Biochemist: The target is the transcriptional regulator YneJ from Gammaproteobacteria: MDLTQLEMFNAVAEAGSITQAAAKVHRVPSNLTTRLRQLETELGVDLFIRENQRLRLSPAGHNFYAIANKFSR

The starting antibody Fv is: VH: QVQLQQSGPRLVRPSQTLSLTCAISGDSVSTNFVGWSWIRQSPSRGLEWLGRTLYLGGWENKYAVSVESRITVNPDTSRNQFTLQLNSVTPEDTALYYCARIRHEINIKAPFDYWGQGTLVTVSS VL: QSALTQPASVSGSPGQSITISCTGTSSNIGGGYYVHWYQQHPDKAPKVLLYETRPYSSGVSSRFSGSKSGNTASLTISGLQAEDQADYHCQSLDSNKERVFGGGTKLTVL

Computed backbone of the complex, before any changes:
Amino acid sequence: MDLTQLEMFNAVAEAGSITQAAAKVHRVPSNLTTRLRQLETELGVDLFIRENQRLRLSPAGHNFYAIANKFSR
Amino acid sequence: QVQLQQSGPRLVRPSQTLSLTCAISGDSVSTNFVGWSWIRQSPSRGLEWLGRTLYLGGWENKYAVSVESRITVNPDTSRNQFTLQLNSVTPEDTALYYCARIRHEINIKAPFDYWGQGTLVTVSS
Amino acid sequence: QSALTQPASVSGSPGQSITISCTGTSSNIGGGYYVHWYQQHPDKAPKVLLYETRPYSSGVSSRFSGSKSGNTASLTISGLQAEDQADYHCQSLDSNKERVFGGGTKLTVL
Repeated sequence: MDLTQLEMFNAVAEAGSITQAAAKVHRVPSNLTTRLRQLETELGVDLFIRENQRLRLSPAGHNFYAIANKFSR
Repeated sequence: QVQLQQSGPRLVRPSQTLSLTCAISGDSVSTNFVGWSWIRQSPSRGLEWLGRTLYLGGWENKYAVSVESRITVNPDTSRNQFTLQLNSVTPEDTALYYCARIRHEINIKAPFDYWGQGTLVTVSS
Repeated sequence: QSALTQPASVSGSPGQSITISCTGTSSNIGGGYYVHWYQQHPDKAPKVLLYETRPYSSGVSSRFSGSKSGNTASLTISGLQAEDQADYHCQSLDSNKERVFGGGTKLTVL
């Protein structure tokens, strides 16, 4: 896990939307989706839950968010 | 140095539960981003990943679809070890069982970097 | 049977180069997932040989190298030596978040 992946994860967690997070971190949405899926696949956990058209953190996602904010500070 | 020491019975009867233990030294079972896996090896199937436990501020377990209805992998922080329980075994579960570590902390493409010595389990009447 | 297909055995003489193939599908290697290689001597646990296409550590000889294209990864051993006689396993990740292995290849040094 590197700092760029942490930045992307945090942006999606805070925005609740791939499109909004991609704009915030100056990336195309497809690149952001791909990077986050790679992170989830490597870890073998879902960090986000899709509810209709919104994203929110799964239980693992909340734990990961707490850890990620420790590193990004 | 990280070392994984396995223990458990070598013979299990059909329909019983196979239980194995992997004791860890040089690392902690609850280190963040470190996954602890069970992998088995047979002549007909080669190496086969079964499942793992992973600590991410809380425990996350994942199991191979082929065994997910029968398997449990449990961490034990007080003894710094983790266990495999595989229920309702058949002779097809006869294999050499390994525990192994994946460290995700630095590298998303993590390999299994440390392995136990292996435990041959025979499932037979 | 195995998610990744390897030849059951290969052989070579000392000093020769040999290649071991590992073929998957679009759900693993062909989908862009990595391939790692493990070496396993008799009665020993596997150990990491290649991280993708390159030696995992300074303890692994540069005689070992890998490549990947499409659905297939390859391990090449140059300057074959007697101690290279072992089983070799490829490993990838699939779209179901599972670690998948090849069936293994027994290398015999003649």

Structural biologist: All structures and effects on binding here are computed rather than measured, and may be mistaken.

Biochemist: Numbering each chain sequentially, what do heavy F33L and light Y33E do?

Structural biologist: Predicted affinity increases greatly, and this mutant becomes the incumbent. In CDR-H1, leucine keeps phenylalanine's contacts with target M1, F64 and I67 and adds F71. Light position 33 loses its packing against target T41. In CDR-H3, heavy I106 gains target L3 and F71, and heavy N107 forms a backbone hydrogen bond with target M1. Fuller coverage of this hydrophobic patch may explain the gain, though the pair doesn't separate the substitutions.

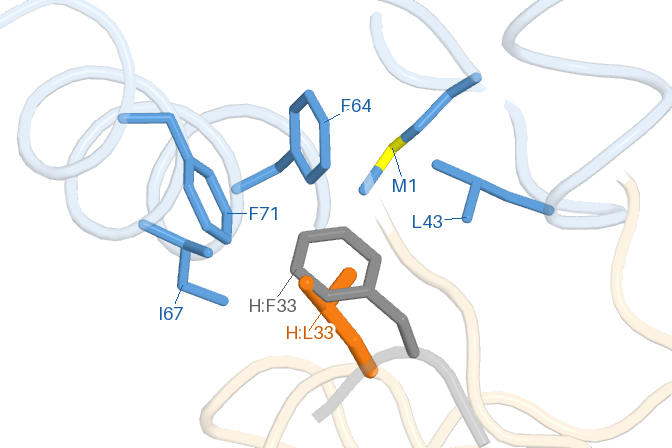
Heavy F33L is shown with the old side chain gray, the new one orange, and target M1, L43, F64, I67 and F71 blue. The close-ups each come from a single predicted structure, whose polar contacts are dashed; the description keeps to bonds found in a majority of the models.

Biochemist: What about heavy A110D?

Structural biologist: It is expected to hurt badly, so alanine stays. This CDR-H3 alanine has no stable target contact, yet with aspartate the complex cannot be modelled reliably. Lost contacts don't explain that; perhaps the loop cannot accommodate a larger, charged residue.

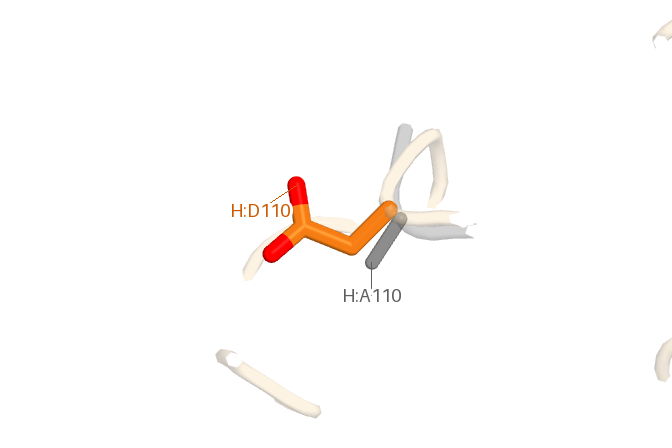
Heavy A110D is overlaid on the earlier pose, with no target residue close enough to draw.

Biochemist: And heavy S30N?

Structural biologist: That is predicted to strengthen binding, and it joins the incumbent. Neither serine nor asparagine at this CDR-H1 position touches the target consistently, so the contacts leave the gain unexplained.

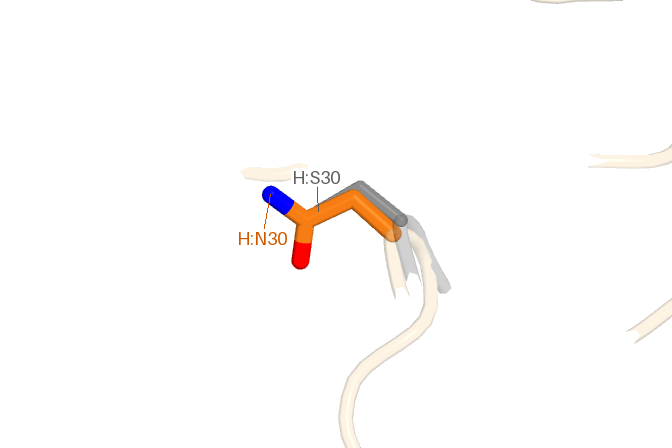
Heavy S30N appears with no target residue within drawing range.

Biochemist: How do heavy L56V and E60V fare together?

Structural biologist: Predicted affinity decreases sharply, and neither is kept. In the incumbent's CDR-H2, heavy L56 rests against target V45 and makes a backbone hydrogen bond to N63, while heavy E60 lies against target V45 and A60. The mutant has no dependable pose. Short, branched valines may lack the reach for that surface.

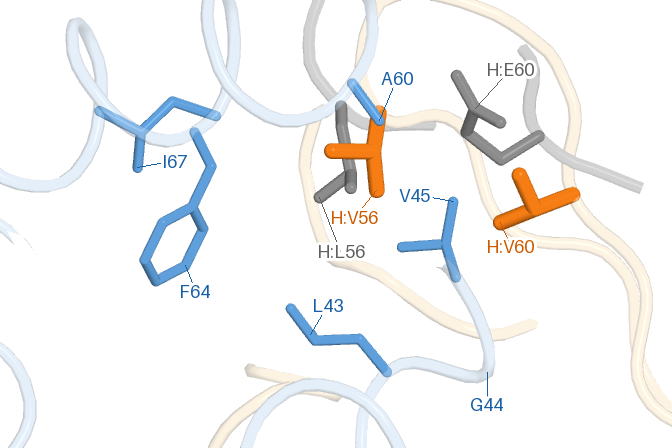
Heavy L56V and E60V are shown near target V45, A60, F64 and I67.

Biochemist: What happens with heavy L56N and I106D?

Structural biologist: They are predicted to destabilize the complex severely, and the incumbent stands. Heavy I106 normally nestles among target M1, L3, L6 and F71, where burying a carboxylate would probably be costly. Asparagine also puts a polar group where leucine met target V45. With no credible pose, either could be responsible.

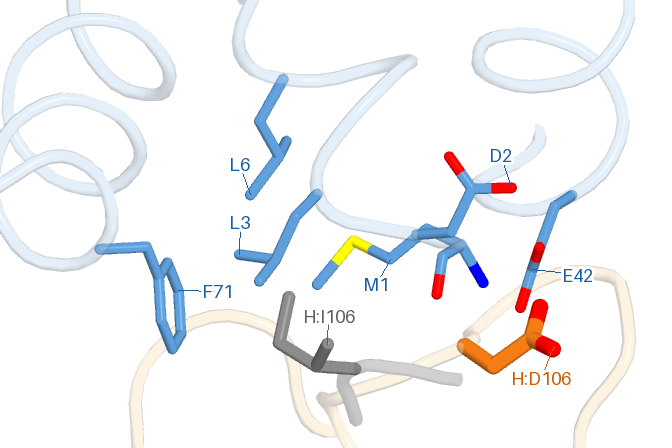
Heavy I106D is overlaid on the earlier pose beside target M1, L3, L6 and F71.

Biochemist: Heavy R52Y with heavy K109D?

Structural biologist: This mutant is expected to be a far weaker binder and is set aside. Heavy R52 hydrogen-bonds to the backbone of target L43 and G44, and heavy K109 forms a salt bridge with target E42. Tyrosine cannot reproduce arginine's array of donors, and aspartate may repel that glutamate, but the mutant's placement is too uncertain to tell.

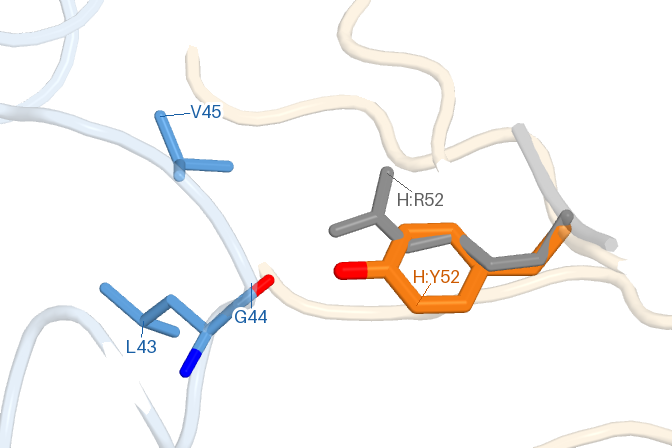
Heavy R52Y is superimposed on the earlier pose with target L43, G44 and V45.

Biochemist: What do heavy E60M and light K97S give?

Structural biologist: A large decrease in predicted affinity, so both are dropped. Methionine retains glutamate's contacts with target V45 and A60. In CDR-L3, lysine lay against target T41, whereas serine only grazes T41 and G44. Heavy L56 also loses target V45, and heavy K109 its salt bridge, so the cost may be spread across the interface.

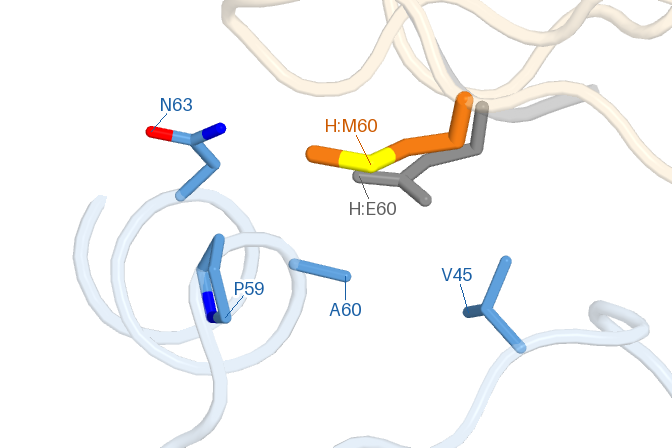
Heavy E60M is shown with target V45, P59, A60 and N63.

Biochemist: How does heavy A110I compare?

Structural biologist: It is predicted to weaken binding greatly, and alanine remains. In this incumbent, alanine just brushes target E42; isoleucine makes no lasting contact. Heavy L56 loses target V45, and heavy I108 loses its backbone hydrogen bond with target M1. Together with the aspartate mutant, this suggests that the position needs to be small.

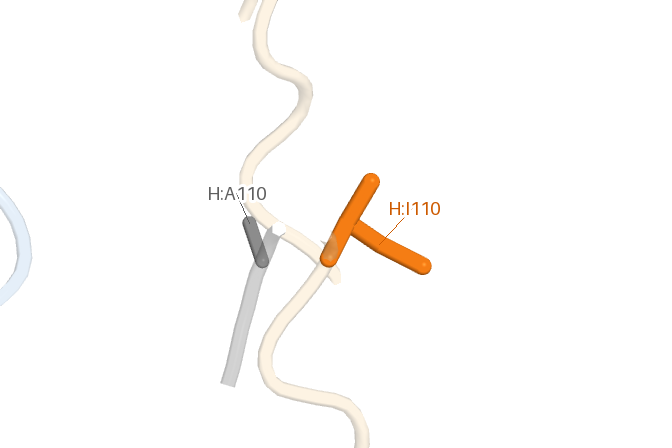
Heavy A110I is shown without target residues, none being near enough.

Biochemist: Suppose heavy L33F restores the phenylalanine?

Structural biologist: Predicted affinity decreases, so leucine is retained. Both side chains contact target M1, F64, I67 and F71. With phenylalanine, however, heavy L56 gains target F64 while losing V45 and the hydrogen bond to N63. This single substitution supports a contribution from leucine itself, possibly because the bulkier ring disturbs neighboring packing.

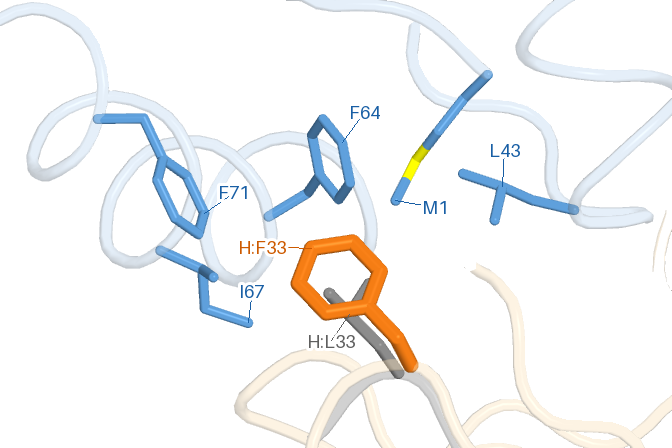
Heavy L33F is shown among target M1, L43, F64, I67 and F71.

Biochemist: What about heavy H104M and I108Y?

Structural biologist: They are predicted to stabilize the complex, and both enter the incumbent. Histidine contacted target E42 and L43; methionine contacts only L43. Tyrosine preserves isoleucine's backbone hydrogen bond with target M1. Methionine may suit the nonpolar leucine, although neither substitution can be credited alone. Heavy K109 loses its salt bridge to target E42, so that bridge appears dispensable.

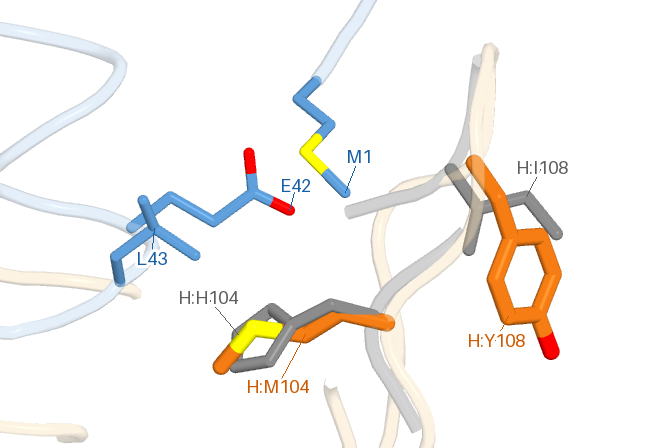
Heavy H104M and I108Y appear beside target M1, E42 and L43.

Biochemist: And heavy G57E with I106E?

Structural biologist: That pair is expected to hurt severely and isn't adopted. Heavy G57 lightly touches target N63 and I67, while heavy I106 occupies the hydrophobic patch around target L3 and F71. No reliable pose emerges. As with aspartate, charge in that patch is a plausible cause, though replacing the glycine could also matter.

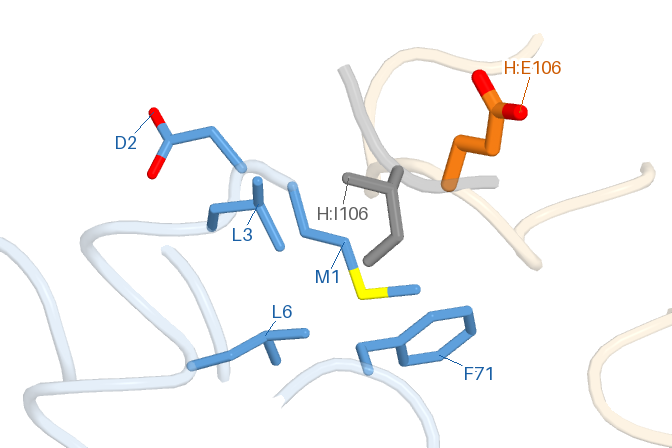
Heavy I106E is laid onto the earlier pose near target M1, L3, L6 and F71.

Biochemist: What follows from heavy L56D and G58V?

Structural biologist: Binding is predicted to weaken drastically, leaving the incumbent unchanged. Heavy L56 covers target V45 and I67, and heavy G58 skims target N63. The mutant cannot be placed with confidence. Aspartate may suit those nonpolar neighbors poorly, and valine may restrict a loop shape that glycine allows.

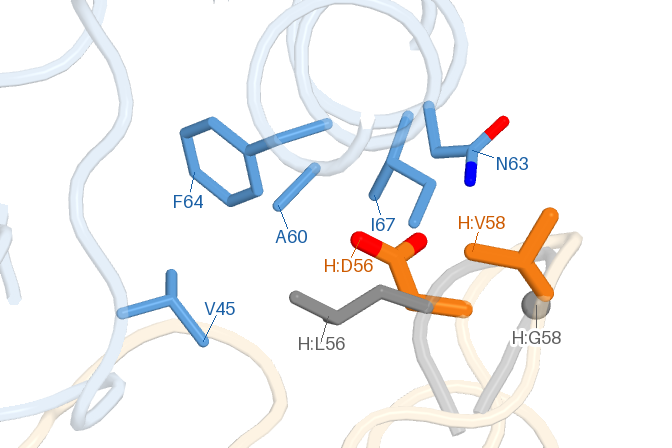
Heavy L56D and G58V are overlaid on the earlier pose with target V45, N63 and I67.

Biochemist: Heavy Y108F together with light E33Y?

Structural biologist: The mutant is expected to be a weaker binder, so neither carries forward. Phenylalanine exchanges tyrosine's backbone hydrogen bond for packing against target M1, L39, E42, L43 and F64, and light Y33 regains target T41. But heavy L33 loses target M1, and heavy I106 loses target L3 and L6. The new contacts may displace more valuable ones.

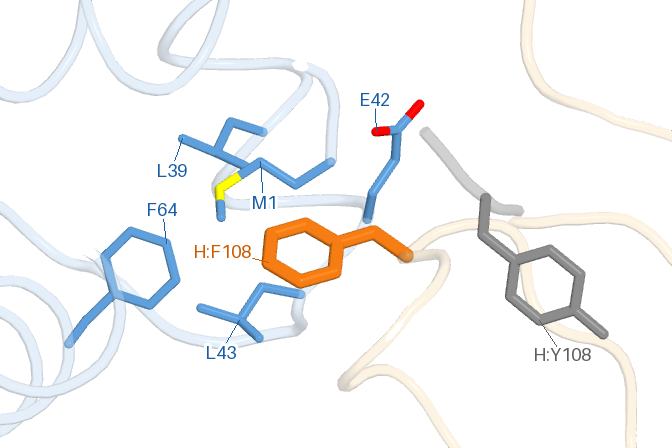
Heavy Y108F is shown near target M1, L39, E42, L43 and F64, with the old binder laid onto the new pose.

Biochemist: How about heavy E60G and E105Q?

Structural biologist: Predicted affinity decreases steeply, and the incumbent holds. Glycine gives up glutamate's packing against target V45 and A60, merely brushing G44 and V45. Heavy position 105 hardly touches target M1 either way. The pose shifts, rearranging the contacts of heavy R52 and L56, which suggests that heavy E60 helps seat CDR-H2.

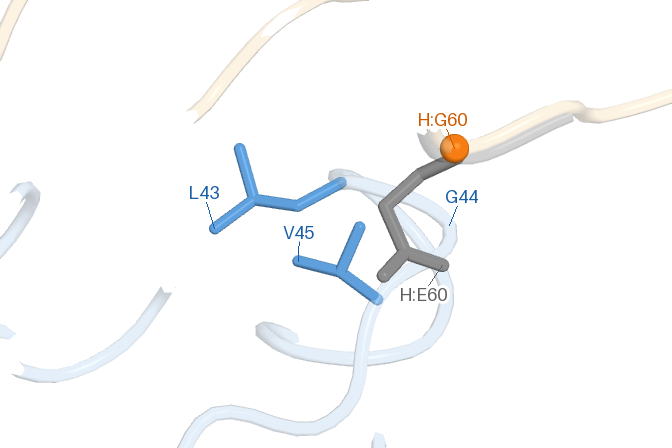
Heavy E60G appears beside target L43, G44 and V45, with the old binder laid onto the new pose.

Biochemist: What do heavy G57S and light S95T do?

Structural biologist: They are predicted to destabilize the complex greatly and are discarded. At heavy position 57, serine only grazes target N63 and I67, as glycine did. Light position 95 loses a faint contact with target T41. Such small differences don't account for so large an effect.

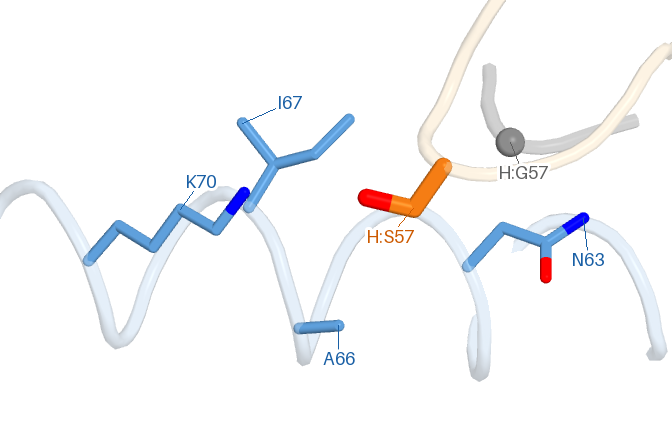
Heavy G57S is shown with target N63, A66, I67 and K70.

Biochemist: And heavy N32F with E60M?

Structural biologist: A much weaker binder is expected, so neither is taken up. Heavy N32 lies against target I67, and heavy E60 against target V45 and A60; the mutant has no trustworthy pose. Phenylalanine may be too bulky, but methionine also appeared in an earlier disfavored pair, so the cause is unresolved.

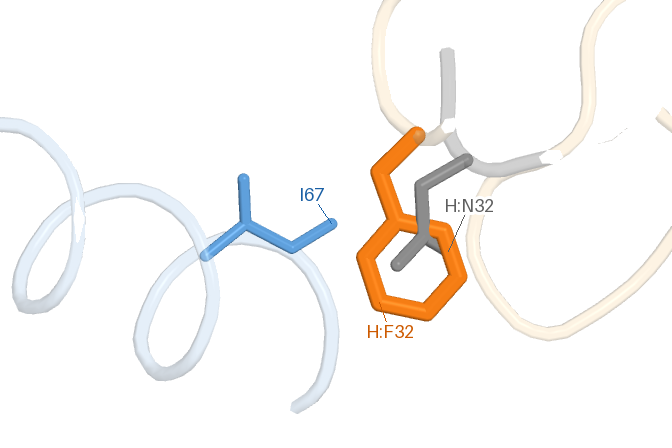
Heavy N32F is shown beside target I67.

Biochemist: Which design comes out best overall?

Structural biologist: The one carrying heavy S30N, F33L, H104M and I108Y with light Y33E, whose predicted affinity is far above the start's: VH: QVQLQQSGPRLVRPSQTLSLTCAISGDSVNTNLVGWSWIRQSPSRGLEWLGRTLYLGGWENKYAVSVESRITVNPDTSRNQFTLQLNSVTPEDTALYYCARIRMEINYKAPFDYWGQGTLVTVSS VL: QSALTQPASVSGSPGQSITISCTGTSSNIGGGEYVHWYQQHPDKAPKVLLYETRPYSSGVSSRFSGSKSGNTASLTISGLQAEDQADYHCQSLDSNKERVFGGGTKLTVL

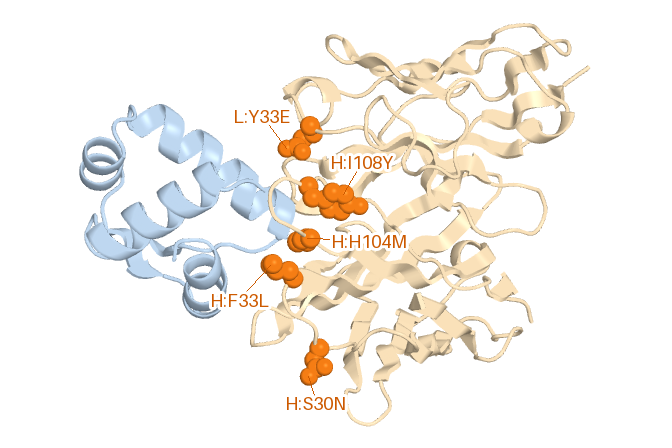
The whole final complex is shown with the target pale blue, the binder pale orange, and side chains that differ from the start as orange spheres.

Biochemist: So what does this target want from a binder?

Structural biologist: The predictions favor aliphatic side chains on its hydrophobic surface: heavy L33 against target M1, F64 and I67, heavy I106 against target M1, L3, L6 and F71, and heavy L56 against target V45 and I67. Heavy M104 adds packing against target L43, and heavy N32 against target I67.

Around that core, they favor long polar side chains. Heavy R52 and light R99 hydrogen-bond to the target backbone from E42 to G44, heavy E60 reaches target V45 and A60, and light K97 pairs with target D46. Heavy N107 and Y108 hold target M1 through their backbones.

They also favor keeping heavy A110 small and avoiding phenylalanine at heavy 33. Less certainly, because these substitutions came in pairs, they argue against acids at heavy 106, shorter or polar residues at heavy 56, and replacing heavy R52, E60 or the CDR-H2 glycines at 57 and 58.